Client: The target is a bacterial peptidase A2 domain-containing protein. Its site combines strands, loops and a helix, with both hydrophobic and charged side chains.

The target sequence is: MQLIRRYDLPFTSVSIAYRESTIEIPQVLVDTGSASTVISADLVDSIGIFPLPDDRIVTIRGVGGSEVVFRRRVDFLQVGEKKLTNFELEVGGMDYGFEINGILGMDFLVEAKAIINLHTMSLTFDS

The starting nanobody is: QVQLVESGGGLVQAGGSLRLSCAASRYGVSLYLAAWFRRAPGKEREFVAAIDLGTGHKYYADSVKGRFTISRDHAKNTVSLQMNSLRPEDTAVYYCAIYGREKDEEPSGLDPYWGQGTRVTVSA

Folding the sequences together gives this model.
């Protein structure tokens, strides 16, 4: 599948299913430097993903500082033809100083057997 | 330790407003997130609003967007919930939750500290 170059970085769309609802989220950064996949809280609240009383809240630290996220197991996370079921995603404010809706991290990329070709700006999945 | 004192609950008619406050007295604890949850009679606690105390990013449940505003006062260590255009379905006990880490704890996660709750009743 073709990645979209924005801010000189590779972006894609992801689909998330939760409790019989599905949303497609554009402008997700493909980031091999992130251990986890993080999605904008403001976007997934429309399918009922928001904090619960028993959620464990964690901090994540990046180059630009730290923010809090909560974790949510979703029915699936899909990128192109590749669907991972029962995926645990992190949800946060995404306040990184530029417009992104999420980060597709190594947790998805490794499990999906992703192949990132920066010459062609493509993302494919090995079987 | 974090001690939470909630205030501002009461009886109000539909269409009215209330402002809830949560005062956090802290000692040796770093605070990261403040949230409001509510419990209506016979129901489980549900999320209302939250604010990331580091970034200032605000979260709201769909049912309260545009009507409720979460805010904080750095000087007083208080978190407030301004509730406008109240409806009978907003009737609940409202709980403040503060997520923090004691300075001697491992950085793996944030445990919530809960307030005692303040009752809000919205009459038709």
């Amino acid at each position: 599948m073709q990645l979209i170059r924005r801010y000189d970085l590779p972006f894609t769309s992801v689909s998330i299913a939760y409790r019989e609802s599905t949303i497609e989220i554009p402008q997700v950064l493909v980031d091999t430097g992130s251990a986890s996949t993080v999605i904008s809280a403001d976007l997934v609240d429309s399918i009922g993903i928001f904090p619960l009383p028993d959620d464990r809240i964690v901090t994540i630290r990046g180059v630009g500082g730290s923010e809090v996220v909560f974790r949510r197991r979703v029915d699936f996370l899909q990128v192109g033809e590749k669907k991972l079921t029962n995926f645990e995603l992190e949800v946060g404010g995404m306040d990184y100083g530029f417009e992104i809706n999420g980060i597709l991290g190594m947790d998805f990329l490794v499990e999906a057997k992703a192949i990132i070709n920066l010459h062609t700006m493509s993302l494919t999945f090995d079987s | 330790q974090v001690q939470l004192v909630e205030s501002g609950g009461g009886l109000v008619q539909a269409g009215g407003s209330l402002r809830l406050s949560c005062a956090a007295s802290r000692y040796g604890v770093s605070l990261y997130l403040a949230a409001w949850f509510r419990r209506a009679p016979g129901k489980e606690r549900e999320f209302v609003a939250a604010i990331d105390l580091g970034t200032g990013h605000k979260y709201y449940a769909d049912s309260v967007k545009g009507r409720f505003t979460i805010s904080r006062d750095h000087a007083k260590n208080t978190v407030s919930l301004q509730m406008n255009s109240l409806r009978p379905e907003d009737t609940a006990v409202y709980y403040c939750a503060i997520y923090g880490r004691e300075k001697d704890e491992e950085p793996s996660g944030l445990d919530p500290y809960w307030g005692q709750g303040t009752r809000v009743t919205v009459s038709a």

Consultant: That nanobody is our initial working design. Every structure and binding effect we discuss is computed, not measured. Numbering runs sequentially along each chain, without an antibody scheme.

Client: In the binder's CDR2, D52 rests against target V68 and hydrogen-bonds to its backbone. What does D52L do?

Consultant: Predicted affinity decreases sharply, and no reliable bound arrangement emerges. Leucine's side chain cannot hydrogen-bond, so it may leave a backbone group on the target without a partner.

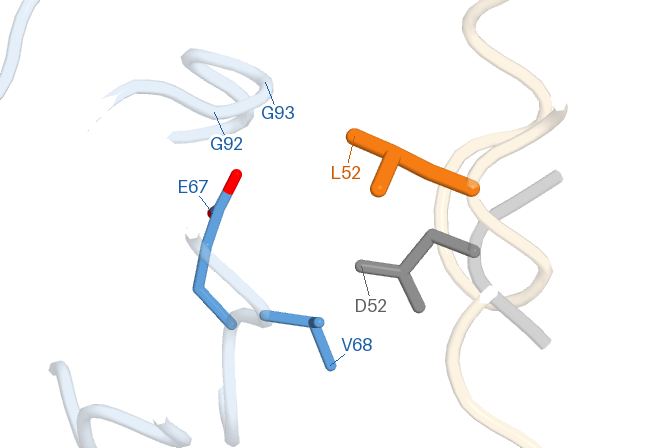
D52L near target V68 and G93, with the old side chain gray, the new one orange and target residues blue. These views use one predicted model apiece and draw its polar contacts as dashes; the text counts only contacts that most of the models share.

Client: Binder H57, also in CDR2, hydrogen-bonds to target D42 and D95 and lies against G93 and D95. What about H57N?

Consultant: It comes out behind in the prediction, with its placement uncertain. Asparagine is polar but smaller, and probably cannot span both aspartates.

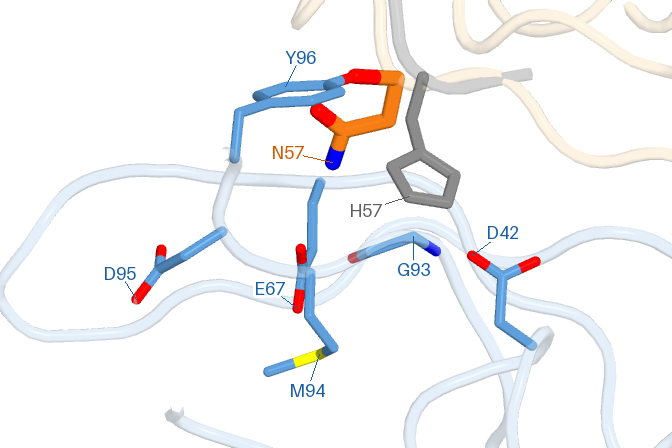
H57N beside target D42, G93 and D95.

Client: And K58Y+Y59I? Binder K58 grazes target D42, while Y59 contacts target A41 and hydrogen-bonds to the G93 backbone.

Consultant: The modelled interface deteriorates badly, leaving no trustworthy contacts to describe. Losing tyrosine's ring and hydroxyl is a plausible cause, but neither mutation is isolated.

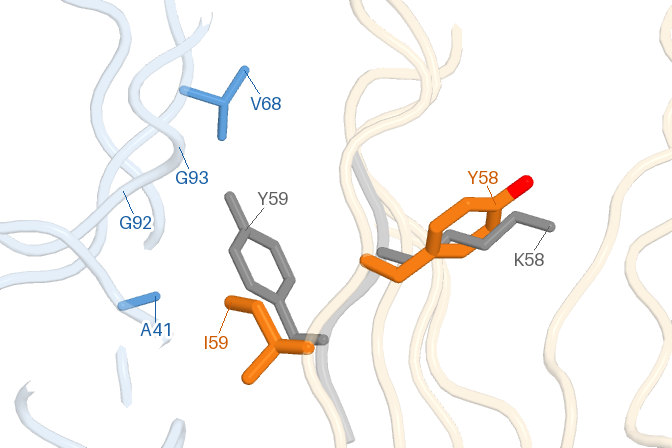
K58Y+Y59I with target A41, V68 and G93.

Client: What about D52L+G109W? Binder D52 bonds to target V68, and G109 in CDR3 brushes target R56, I57 and V58.

Consultant: This variant is predicted to bind more weakly than the working design. The setback is smaller than with D52L alone, but without a dependable structure, contacts cannot explain why.

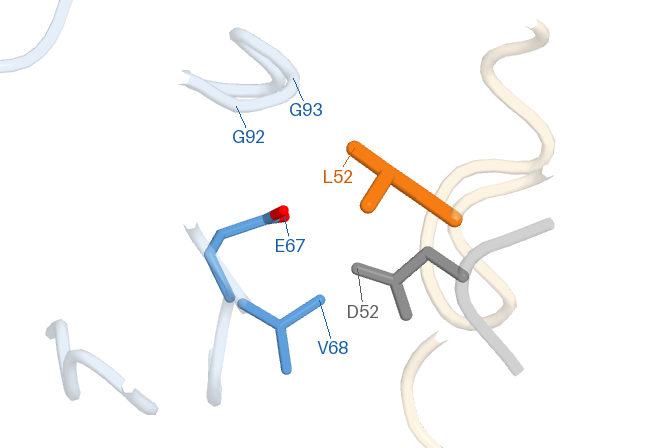
D52L, from this pair, near target E67, V68 and G93.

Client: In CDR1, binder L33 sits against target I57 and V68. How does L33I fare?

Consultant: It falls far behind in the prediction and finds no convincing placement. Isoleucine is similarly hydrophobic but branches closer to the backbone, which suggests that shape matters at this patch.

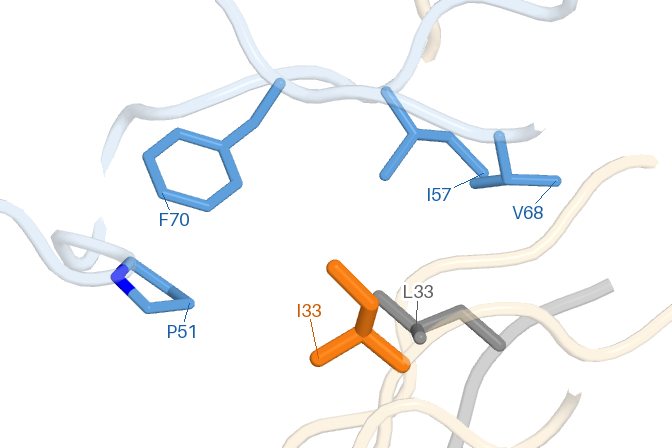
L33I beside target I57 and V68.

Client: D52A+L110T changes the binder's contact with target V68, along with L110, which touches target I57 and pairs with its backbone. What happens?

Consultant: Predicted affinity decreases, and the binding geometry is unresolved. Alanine removes the carboxylate, while threonine offers less hydrophobic surface than leucine. Either could be responsible.

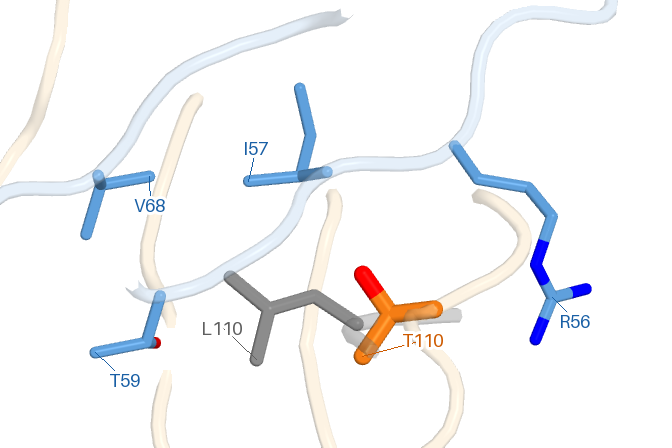
L110T near target I57, T59 and V68.

Client: And D52Y+T55S? Besides binder D52's bond to target V68, this involves T55, which skims target S66, E67 and D95.

Consultant: The variant is predicted to bind much more weakly, with no clear docking position. Tyrosine may crowd the space that aspartate fits, although T55S could contribute.

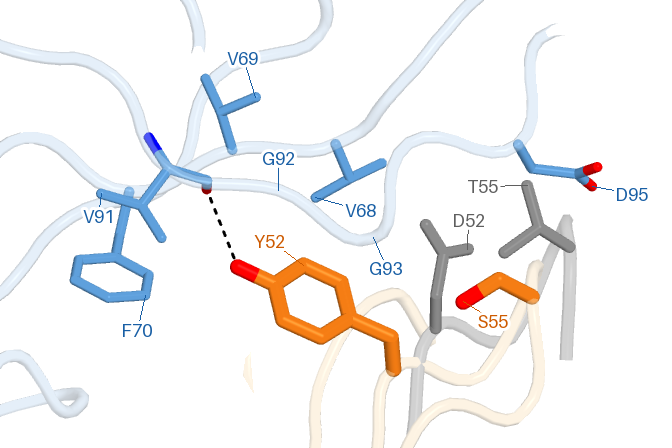
D52Y+T55S with target V68, G93 and D95.

Client: Binder Y59 meets target A41 and G93, and binder L110 meets target I57. What does Y59G+L110F give?

Consultant: A large decrease in predicted affinity, with the new contacts undetermined. Glycine removes the whole tyrosine side chain and phenylalanine adds bulk, so lost packing and crowding are both possible.

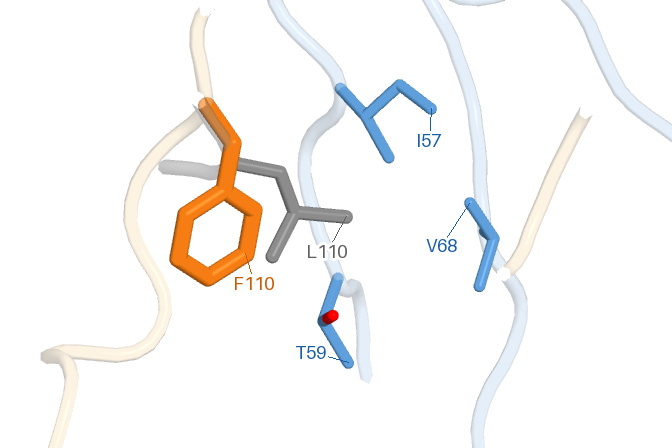
L110F beside target I57, T59 and V68.

Client: In the binder's CDR3, P107 has no lasting target contact, and S108 lightly touches target R56 and V58. What about P107E+S108G?

Consultant: It comes out ahead in the prediction and becomes the working design. E107 has no consistent partner either, and G108 only grazes target V58 and T59, so these contacts explain little. Removing proline and adding glycine may together let the loop settle more comfortably.

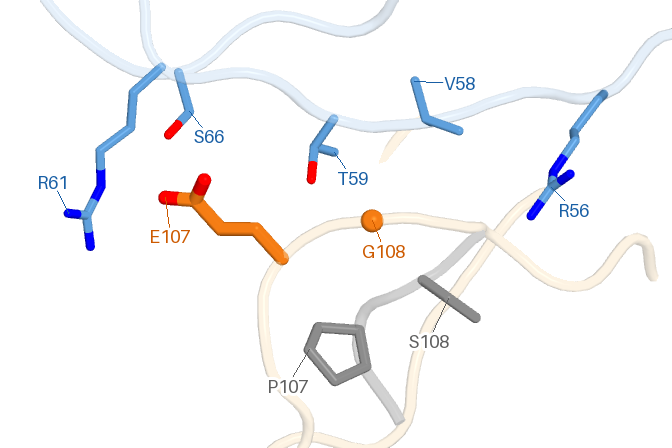
P107E+S108G near target V58, T59 and R61.

Client: Binder Y99, also in CDR3, leans on target I57. How does Y99M compare?

Consultant: The modelled interface deteriorates severely, and the nanobody's position becomes uncertain. Flexible methionine probably cannot replace the broad, rigid ring against that isoleucine.

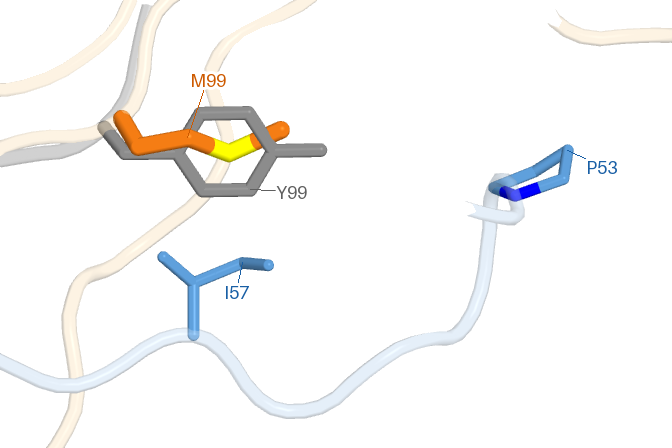
Y99M with target P53 and I57.

Client: Binder E107 lacks a steady partner on the target. What if E107D shortens it?

Consultant: Predicted affinity is essentially unchanged, so E107 stays. Aspartate also makes no persistent contact, and keeping the same charge at an unengaged position likely disturbs little.

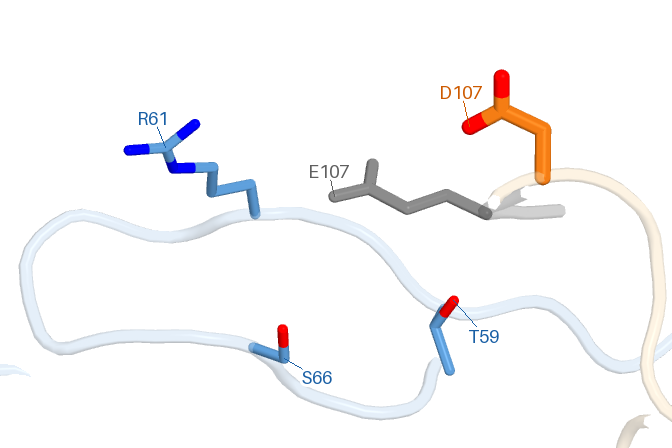
E107D near target T59, R61 and S66.

Client: What about H57Y, at the binder histidine linking target D42 and D95?

Consultant: It comes out about level in the prediction, and H57 is retained. Tyrosine hydrogen-bonds to target D42 and lies against A41 and G93. The bond to D95 disappears, as does binder Y59's bond to target G93. Packing by the ring may offset those losses.

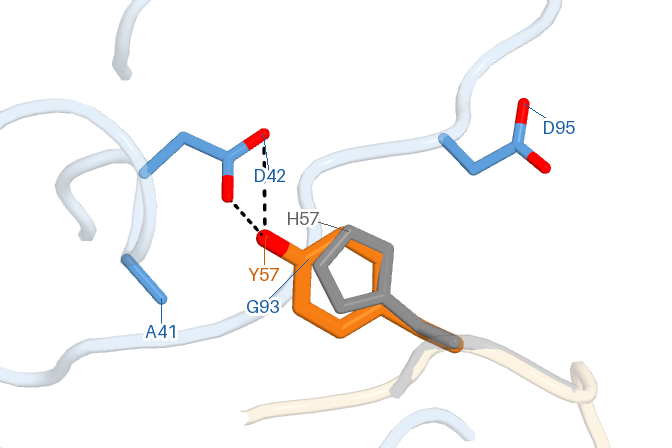
H57Y among target A41, D42, G93 and D95.

Client: And L33F, where the binder's leucine contacts target I57 and V68?

Consultant: The modelled interface improves, and L33F joins the working design. Phenylalanine touches the same residues, perhaps filling the hydrophobic patch better than leucine or isoleucine. Elsewhere, target R56 gains a hydrogen bond from binder G109's backbone, plus packing and a salt bridge from binder D111. Binder R101 and L110 lose contacts with target T59, so the effect may extend beyond the ring.

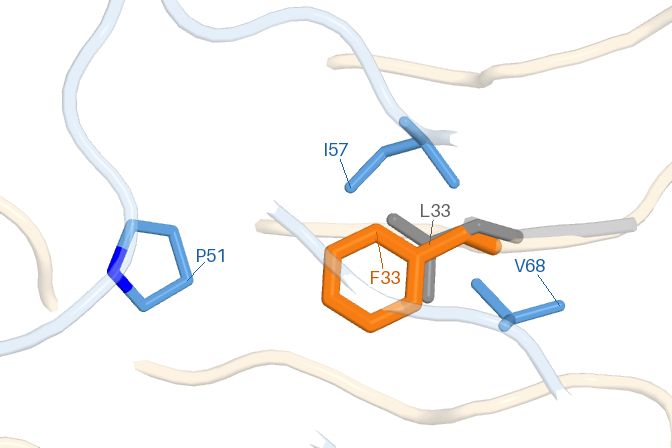
L33F beside target P51, I57 and V68.

Client: How about H57Q, again replacing the binder's link to target D42, G93 and D95?

Consultant: Predicted affinity decreases steeply. Glutamine makes only glancing contact with target D42, and binder D111 stops packing against target R56. Taken with asparagine and tyrosine, this suggests that the position needs a ring as well as hydrogen bonding.

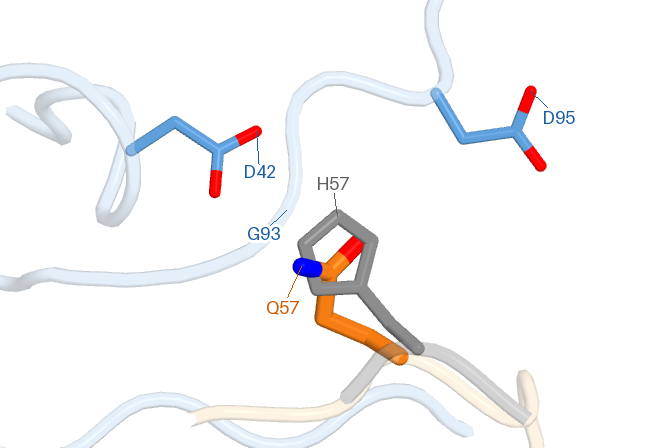
H57Q with target D42, G93 and D95.

Client: Binder G109 now hydrogen-bonds through its backbone to target R56. What does G109E do?

Consultant: This variant is predicted to bind more tightly, and the mutation is kept. Glutamate forms salt bridges with target R56 and R71 and rests against R56 and V58. Binder D111 gives up target R56, but binder R101 and the E106 backbone gain hydrogen bonds to target T59, and binder E107 reaches target I60. Placing a negative charge by these arginines likely drives the gain.

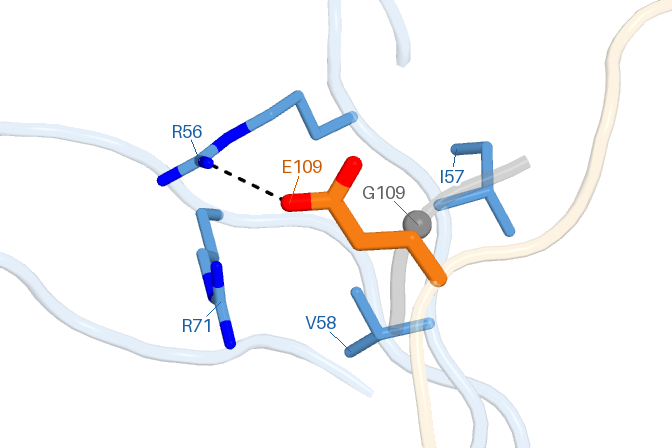
G109E near target R56, V58 and R71.

Client: Which design is best overall?

Consultant: The one carrying L33F+P107E+S108G+G109E. It is predicted to bind far more tightly than the start, with a confidently modelled interface. In this complex, binder E107 also forms a salt bridge with target R61.

Its sequence is: QVQLVESGGGLVQAGGSLRLSCAASRYGVSLYFAAWFRRAPGKEREFVAAIDLGTGHKYYADSVKGRFTISRDHAKNTVSLQMNSLRPEDTAVYYCAIYGREKDEEEGELDPYWGQGTRVTVSA

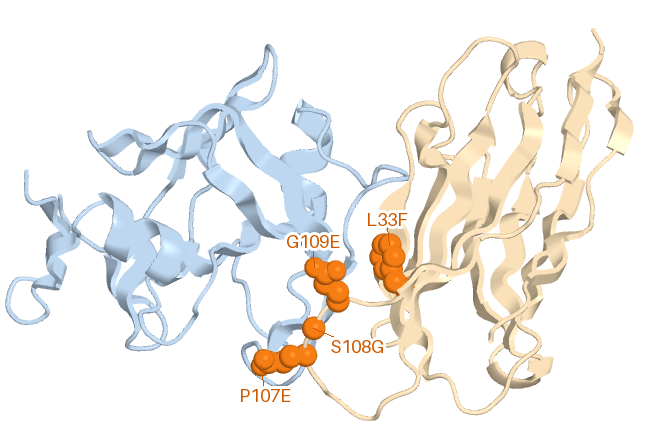
The final complex, with the target pale blue, the binder pale orange and side chains that differ from the start as orange spheres.

Client: So what does this target want from a binder?

Consultant: The predictions favor aromatic side chains at its hydrophobic patch: binder F33 against target I57 and V68, and binder Y99 against I57. In CDR2, they favor aspartate at 52 and a hydrogen-bonding ring, histidine or tyrosine, at 57. Binder Y59 looks worth keeping, though it changes only in paired mutations.

They also favor a CDR3 that runs along the target strand. Binder G108 and L110 pair backbone to backbone with target T59 and I57, while glutamate, especially at binder 109, meets the nearby arginines. The binder's framework residues F37, R45, F47 and W114 cover the target loop from F50 to P53, and binder K65 pairs with target D45, although no variant tests these.

The predictions argue against hydrophobic replacements at binder 52, amide side chains at 57, isoleucine at 33 and methionine at 99. Even mutations that preserve polarity or hydrophobicity can cost predicted affinity when they change the shape.